The target is a histidine triad (HIT) family protein. The site our nanobody covers combines a short, largely hydrophobic strand, neighbouring helices and loops with polar and charged side chains, and the protein's C-terminal tail.

Target sequence: MRLTTHEPAGYECPFCSLQNGVFDDHNQASDVVAVTDRAYARVAPKWWPANAGGALVMPRRHVENLYEMKPADGHAVWDLTQQVARAMRLSYGCQGVSMRQHNEPAGDQDVWHLHVQVLPRYRDDRLYQQHLDARWAHVDERRPFADRLRSALPPPNSFV

Starting nanobody: QVQLVESGGALVQPGGSLRLSCAASGFKYIGAIMRWYRQAPGKEREWVAGIILLPPRTSYEDSVKGRFTISRDDARNTVYLQMNSLKPEDTAVYYCAADNGPNKDDDEDSYYWGQGTQVTVSS

This is the structural model for those sequences.
Amino acid sequence: MRLTTHEPAGYECPFCSLQNGVFDDHNQASDVVAVTDRAYARVAPKWWPANAGGALVMPRRHVENLYEMKPADGHAVWDLTQQVARAMRLSYGCQGVSMRQHNEPAGDQDVWHLHVQVLPRYRDDRLYQQHLDARWAHVDERRPFADRLRSALPPPNSFV
Amino acid sequence: QVQLVESGGALVQPGGSLRLSCAASGFKYIGAIMRWYRQAPGKEREWVAGIILLPPRTSYEDSVKGRFTISRDDARNTVYLQMNSLKPEDTAVYYCAADNGPNKDDDEDSYYWGQGTQVTVSS
């Protein structure tokens, strides 16, 4: 049973468009760091002040929110989230990782394609006190973090 | 409707080379994972190689590493498998497969498959 939908009719999903090679300032080929059968990961275009290089993990299929997600997609997203979090710890020098997933406008969802935020954490970074201080990161800022994540992620045969 | 059509299979002597092609039509999904599989007589189908372009990655089954090269031409919507130093063990029907990525209308783990092309390595 479907609980709710906020996606407008004819929604042009940026995360589906990115997979189809439609690029813009916030969505570039260089942002993508991993793809598996059911999930993919990218460096996020929106960053909080002390937490540069956050990542997003998403089902490859268009799934609006957590309520619609089928078990197989959820398992794939969680597996890739773990890999990204480990790669982040290995390559960013961060002291921890937080994860967030937002559903519906009241839950702070702003793209109608399920995405798990994976955020590098540092002692006293005050992430949860800085919600309104997010900014768009330029592609040249994002690229070094994407390179680090790609280098630290599992070997190429992981998508067999 | 999605179609994958393999071509290039032939009879070749050991040590020879072949280039297989997989032409895709009915979808244009740059983020798709494209794969080659093969099935020898009396054996189960086995994965051979895979390619994605976002990010650019290739992967190979151990027995073909260094001999086979997968490549992809997005302008032609075609995937290739260059097979060098062929051995009698490489004799099989070769299949191209594509996942149906974010354009799936259902939740099945279905791939699109081609009809296969026969490769025979024999003296």
């Amino acid at each position: 049973m479907r609980l709710t939908t906020h996606e407008p009719a004819g929604y042009e999903c940026p995360f589906c468009s990115l997979q189809n090679g439609v690029f813009d300032d916030h969505n570039q080929a260089s942002d993508v760091v991993a793809v598996t059968d059911r999930a993919y990961a990218r460096v996020a275009p929106k960053w909080w002040p002390a937490n540069a290089g956050g990542a997003l993990v998403m089902p490859r299929r268009h799934v609006e929110n957590l309520y619609e997600m089928k078990p197989a997609d959820g398992h794939a997203v969680w597996d890739l989230t773990q890999q990204v979090a480990r790669a982040m710890r290995l390559s960013y020098g961060c002291q921890g990782v937080s994860m967030r997933q937002h559903n519906e406008p009241a839950g702070d969802q702003d793209v109608w394609h399920l995405h798990v935020q994976v955020l590098p954490r540092y002692r006293d970074d005050r992430l949860y006190q800085q919600h309104l201080d997010a900014r768009w990161a330029h592609v040249d800022e994002r690229r070094p973090f994407a390179d680090r994540l790609r280098s630290a992620l599992p070997p190429p045969n992981s998508f067999v | 409707q999605v179609q994958l059509v393999e071509s290039g299979g032939a009879l070749v002597q050991p040590g020879g080379s072949l280039r297989l092609s997989c032409a895709a039509s009915g979808f244009k999904y740059i983020g798709a994972i494209m794969r080659w599989y093969r099935q020898a007589p009396g054996k189960e189908r086995e994965w051979v190689a895979g390619i994605i372009l976002l990010p650019p990655r290739t992967s190979y089954e151990d027995s073909v590493k260094g001999r086979f090269t997968i490549s992809r031409d997005d302008a032609r919507n075609t995937v290739y498998l260059q097979m060098n130093s062929l051995k009698p063990e490489d004799t099989a029907v070769y299949y191209c497969a594509a996942d149906n990525g974010p354009n799936k209308d259902d939740d099945e783990d279905s791939y699109y498959w081609g009809q296969g092309t026969q490769v025979t390595v024999s003296s």

All structures and outcomes here are computed rather than measured, with each change judged by how a prediction model rates the interface. Residues are numbered sequentially along each chain, not by an antibody scheme. Every mutant is built on the best design so far, called the template, and compared with it.

What does I33D+D107E do? In the binder's CDR1, I33 rests against target V35, T36, R60 and F159, while D107 in CDR3 forms a salt bridge with target K70.

Result: Predicted affinity falls, and the mutant cannot be placed reliably on the target. Putting a charge against valine and phenylalanine is a plausible cause, though the longer acid at 107 may contribute.

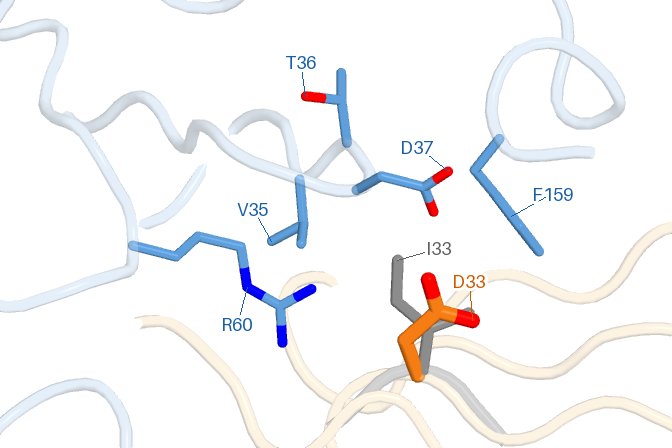
I33D overlaid on the template's pose near target V35, T36, R60 and F159, with the old side chain gray, the new one orange and target residues blue. Dashes in these pictures mark polar contacts in a single prediction; only those that persist from model to model count as bonds in the text.

How does I33L+Y111S fare? Leucine rearranges the branching of the binder side chain that meets target V35 and F159, and serine replaces a CDR3 tyrosine hydrogen-bonded to target D37.

Result: The mutant is inferior by the score and has no dependable docked structure. Serine is probably too short to reach D37, and leucine may fit differently, but the effects cannot be separated.

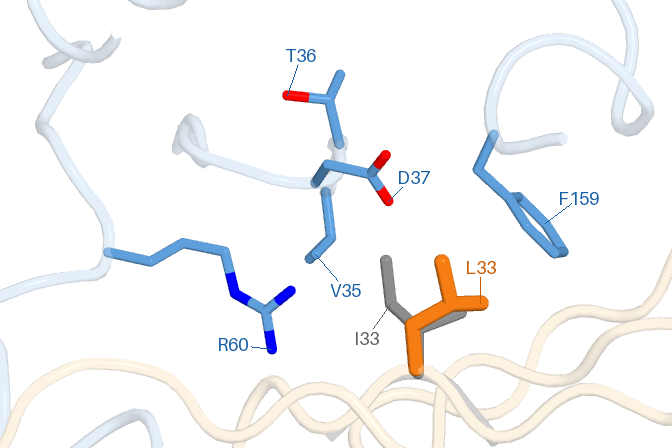
I33L superimposed on the template's pose, beside target V35, T36, D37 and F159.

What happens with P102A+D107P? Both positions lie in CDR3, where P102 touches target Q19 and D107 pairs with target K70.

Result: Computed binding holds about level, and the template stays. A102 has no persistent partner, P107 lies against target R38, and binder D99 gains a backbone hydrogen bond to target R60. Either the lost contacts matter little or the new ones compensate.

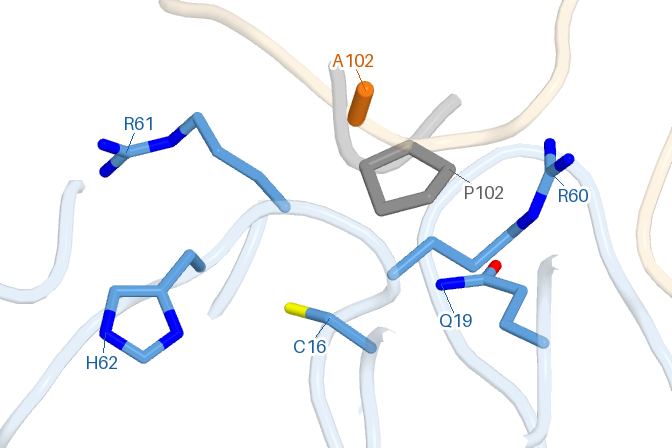
P102A with target C16, Q19, R60, R61 and H62.

What about Y29R+D107S? Y29 in CDR1 only grazes target Q19 and N20, and D107 supplies the charge opposite target K70.

Result: Computed binding goes down, with no trustworthy placement to inspect. The previous mutant gave up the K70 salt bridge at no net cost, so suspicion leans toward the arginine, although serine need not behave like proline at 107.

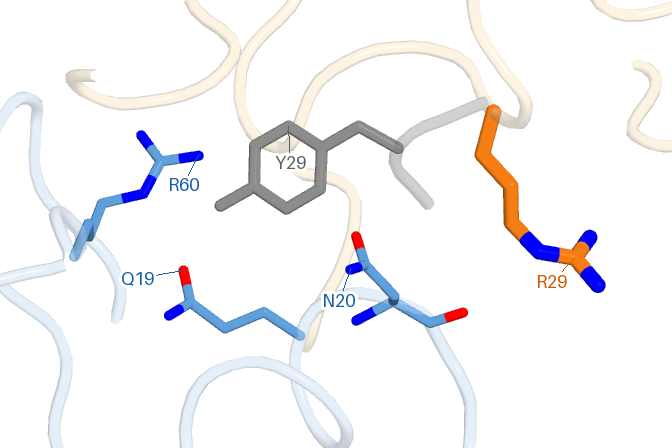
Y29R laid over the template's pose, near target Q19, N20 and R60.

How does I33L+Y111N compare? Binder I33 sits against the target's V35 and F159 patch, and asparagine offers an amide in place of the tyrosine that bonds to target D37.

Result: Predicted affinity falls, and the binding geometry is uncertain. Asparagine can donate a hydrogen bond but lacks tyrosine's reach. Since I33L accompanies both this replacement and Y111S, the leucine could equally explain both losses.

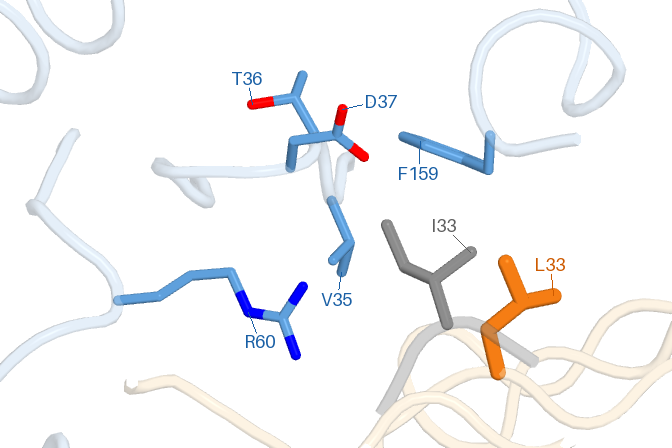
I33L among target V35, T36, D37, R60 and F159.

What does K104R do on its own? This CDR3 lysine makes only glancing contact with target R38 and R61.

Result: The modelled interface improves, and the mutant becomes the template. R104 forms a salt bridge with target D37, hydrogen-bonds to its backbone and lies against target R38. Framework W47 also picks up target N157. Arginine's flat guanidinium group offers more hydrogen-bonding options than lysine's amine, which apparently outweighs the nearby positive charges of target R38 and R60.

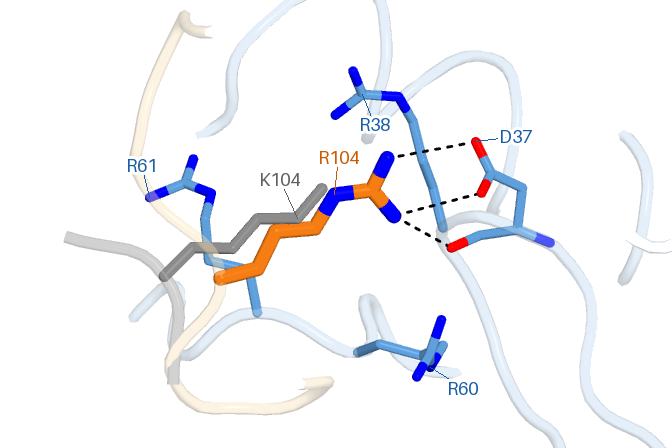
K104R beside target D37, R38, R60 and R61.

What follows from G31M+S110F? G31 in CDR1 uses its backbone to hydrogen-bond with target Q19 and R60, whereas S110 in CDR3 has no consistent partner.

Result: Predicted affinity rises, and both replacements are carried forward. M31 keeps the R60 bond and nestles against target Q19, V32, V35 and Y40, while F110 meets target D37. Some contacts go, including the salt bridge from binder R104. Covering hydrophobic surface that glycine could not reach probably helps, but F110 may share the credit.

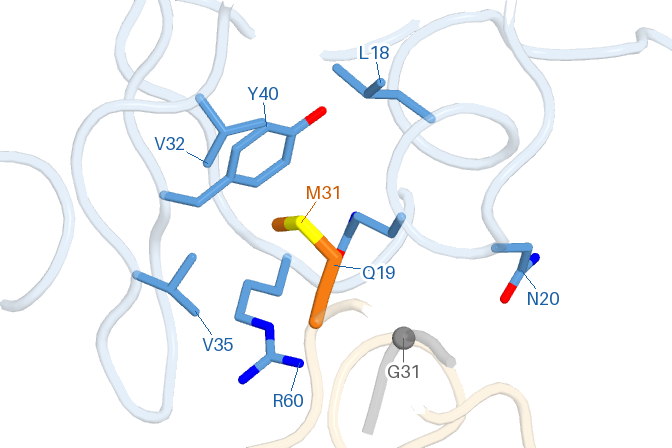
G31M surrounded by target L18, Q19, V32, V35, Y40 and R60.

What is the effect of I33Y+L54M? In this template, I33 touches target T36 and F159, and L54 in CDR2 touches target A29 and V32.

Result: The modelled interface deteriorates. Y33 reaches target P156 and the backbone of N157, and M54 contacts target F23 and A29. Meanwhile binder R35 loses its hold on target F159, and binder W47 loses target V160. The bulky tyrosine may be rearranging the target's tail, though the methionine is not ruled out.

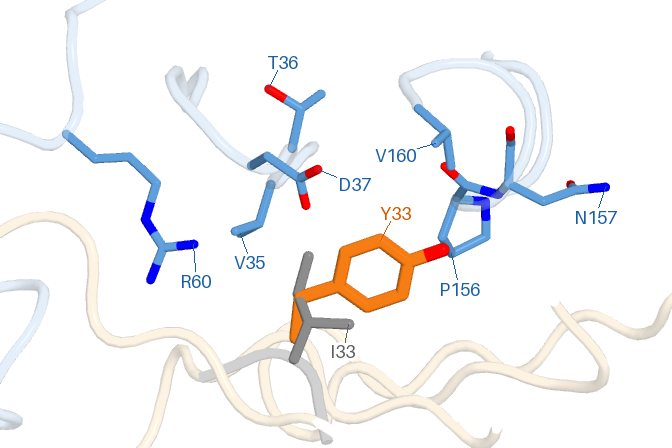
I33Y with target V35, T36, P156, N157 and V160.

How does P55L+E108D turn out? P55 in CDR2 sits on target V33 and R150, and E108 in CDR3 makes no lasting contact.

Result: This mutant is superior by the score and takes over as template. L55 retains both partners and adds target V32, while D108 remains unengaged. A larger aliphatic side chain on the strand's valines is the likelier explanation, even though binder I33, R35 and I52 lose contacts with target F159.

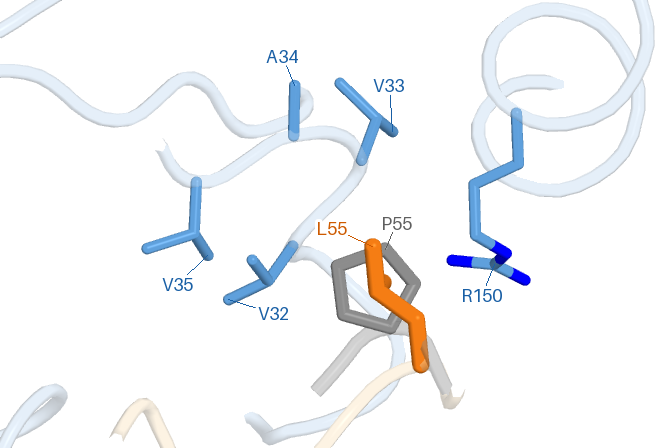
P55L against target V32, V33, A34, V35 and R150.

What comes of K28H+I52D? K28 in CDR1 brushes target N20, and I52 in CDR2 leans on target V35 and P156.

Result: Computed binding goes up sharply, and the pair joins the template. H28 still only skims N20. D52 now lies against target F159, binder I33 regains that ring, binder R35 bonds to the backbone of target S158, and binder L55 extends to target A34. The tail may settle better beside a smaller residue at 52. Still, the contacts do not explain why a charge suits this spot, and neither replacement is tested alone.

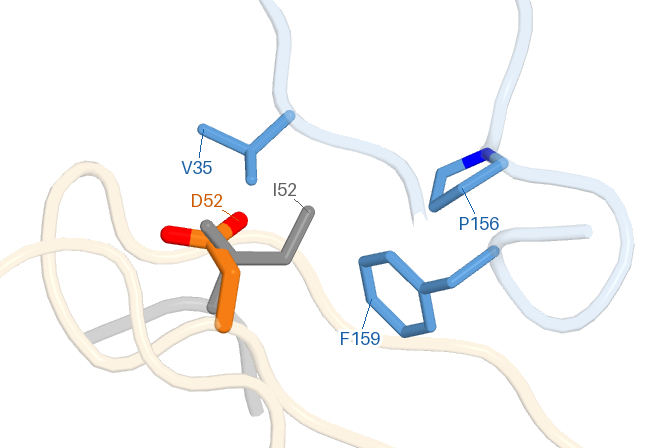
I52D near target V35, P156 and F159.

What does G50L+P102Y change? G50 in CDR2 lies just within reach of target F159, and binder P102 rests on target Q19.

Result: Predicted affinity falls steeply. Y102 contacts target C16, Q19 and N20 and hydrogen-bonds to N20, but the nanobody shifts. Binder I30 loses its backbone bond to Q19, and binder I33 and R35 lose their links to target F159 and S158. The added bulk seems to buy local contacts at the expense of the overall fit.

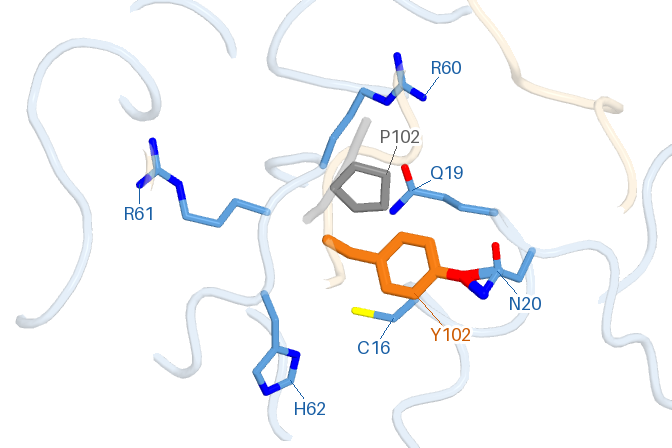
P102Y alongside target C16, Q19, N20 and R60.

And L55Y+G101Y? Binder L55 covers target V32, V33 and A34, while G101 in CDR3 scarcely meets target R60.

Result: The mutant is far inferior by the score, and no convincing complex emerges. A tyrosine could crowd the strand, or CDR3 could need glycine's flexibility, but without a reliable structure both remain guesses.

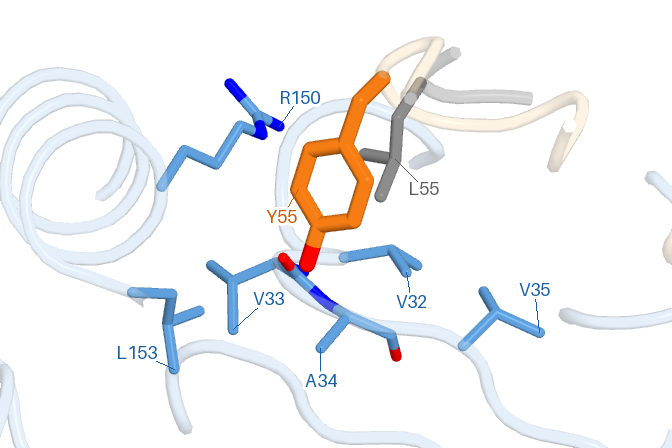
L55Y placed on the template's pose, with target V32, V33, A34, R150 and L153.

Where does R104N+Y111D lead? Binder R104 now lies against target R61, and Y111 still hydrogen-bonds to target D37.

Result: Computed binding goes down a long way, leaving the nanobody's position unresolved. Aspartate at 111 swaps a hydrogen-bond donor for a charge that would be expected to repel D37. Removing the arginine that helped earlier may add to the damage.

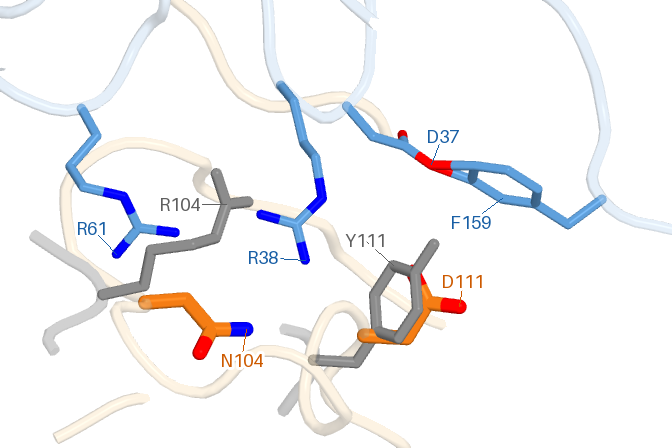
R104N+Y111D with target D37, R38, R61 and F159.

How does the template respond to L55F+D107E? Its L55 spans target V32, V33 and A34, and its D107 no longer has a steady partner.

Result: The modelled interface deteriorates markedly. F55 keeps the strand contacts and adds target R150, while E107 just grazes target K70. However, binder I33 and D52 both lose target F159, and binder R35 loses its bond to target S158. Together with the L55Y mutant, this suggests that a ring fits poorly at 55, although each carries a second replacement.

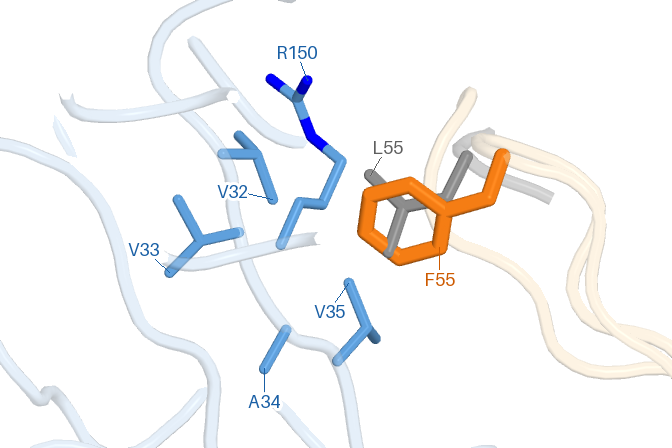
L55F over target V32, V33, A34, V35 and R150.

What do we get from I30V+P102G? Binder I30 makes a backbone-to-backbone hydrogen bond with target Q19 and touches Q19, G21 and F23. Binder P102 also rests on Q19.

Result: There is a large fall in predicted affinity. V30 contacts target N20 and G21, and G102 only brushes Q19 and R60. Farther away, binder D52 loses target F159 and binder F110 loses target R38. A shorter side chain and a more flexible CDR3 may together loosen the grip around Q19.

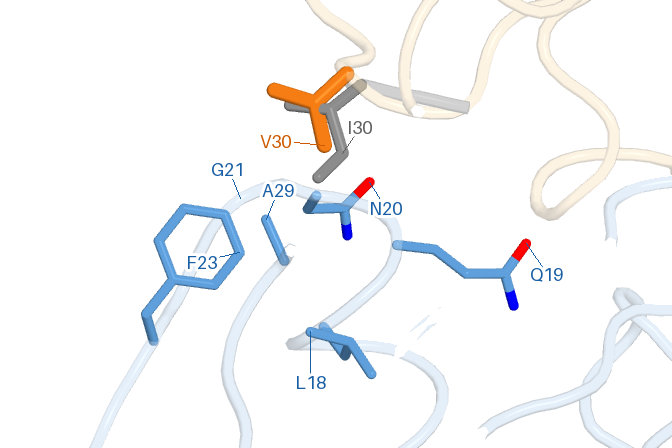
I30V near target Q19, N20, G21 and F23.

What does G50I do alone? With no side chain, binder G50 makes only faint contact with target F159.

Result: Computed binding goes down. I50 touches target P156 and S158, but binder I33 and D52 part from F159, and the bond from binder R35 to the S158 backbone disappears. The G50L mutant shows similar losses, so glycine probably leaves room that the tail needs.

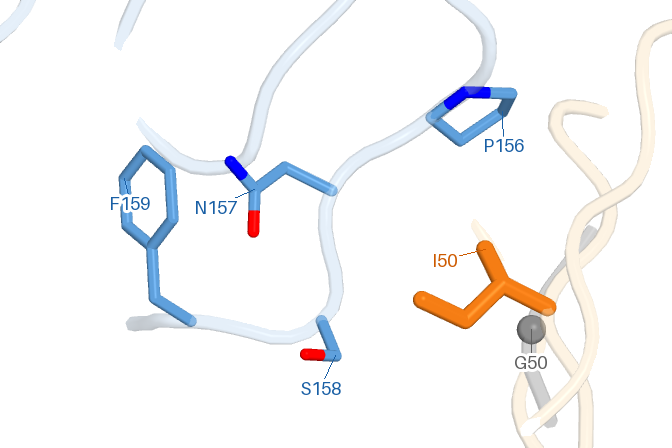
G50I beside target P156, N157, S158 and F159.

What about R57M+D99H? R57 in CDR2 hydrogen-bonds to the backbone of target P154 and lies along P156. D99 in CDR3 forms a salt bridge with target R60, while sitting close to the like-charged target D37.

Result: By the score, this mutant is greatly inferior. M57 keeps P156 without the hydrogen bond, and H99 touches D37 but makes no salt bridge. Binder I30, R35 and D52 lose contacts too. Giving up both polar anchors likely costs more than any relief from repulsion.

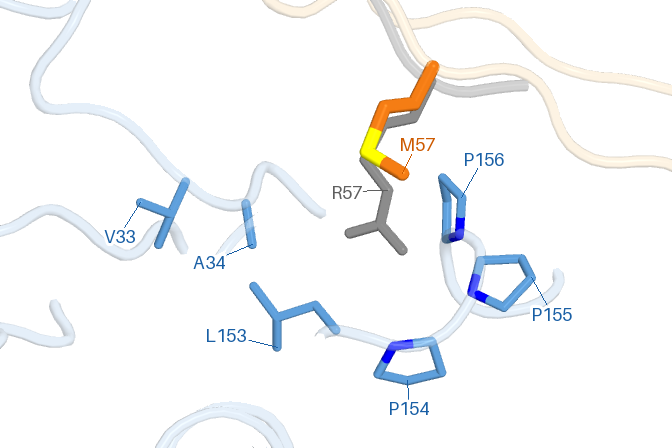
R57M with target V33, A34, L153, P154 and P156.

The best design overall carries K28H+G31M+I52D+P55L+K104R+E108D+S110F. It is far superior to the start by the score, and its interface is predicted with confidence.

Final nanobody: QVQLVESGGALVQPGGSLRLSCAASGFHYIMAIMRWYRQAPGKEREWVAGIDLLLPRTSYEDSVKGRFTISRDDARNTVYLQMNSLKPEDTAVYYCAADNGPNRDDDDDFYYWGQGTQVTVSS

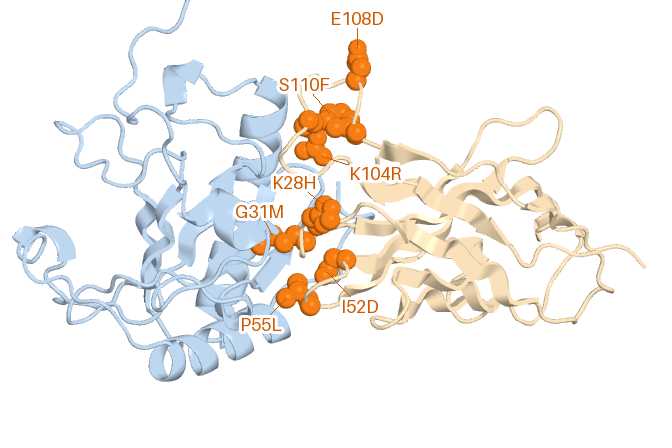
The whole final complex, with the target pale blue, the binder pale orange and side chains that differ from the start shown as orange spheres.

The predictions favor a binder that covers the target's V32 to V35 strand with nonaromatic hydrophobic side chains: methionine at 31, isoleucine at 33 and leucines at 54 and 55. On one flank, binder I30 and P102 hold target Q19. On the other, the target's tail needs both space and polar partners. Binder G50 leaves room, I33 and D52 meet target F159, and binder R35, R57 and S59 hydrogen-bond to the tail's backbone.

Around the target's charged loops, the favored arrangement sets binder R35 and Y111 against target D37, an acid at 99 against target R60, and phenylalanine at 110 beside target R38, with arginine preferred to lysine at 104. The predictions argue against bulk at 50, rings at 55, aspartate, leucine or tyrosine at 33, short polar residues at 111, and removing the charges at 57 and 99 together. Only the preferences at 50 and 104 rest on single replacements, so the others are less certain. Across this site, a new contact is best weighed against what it displaces, especially around target Q19 and the tail.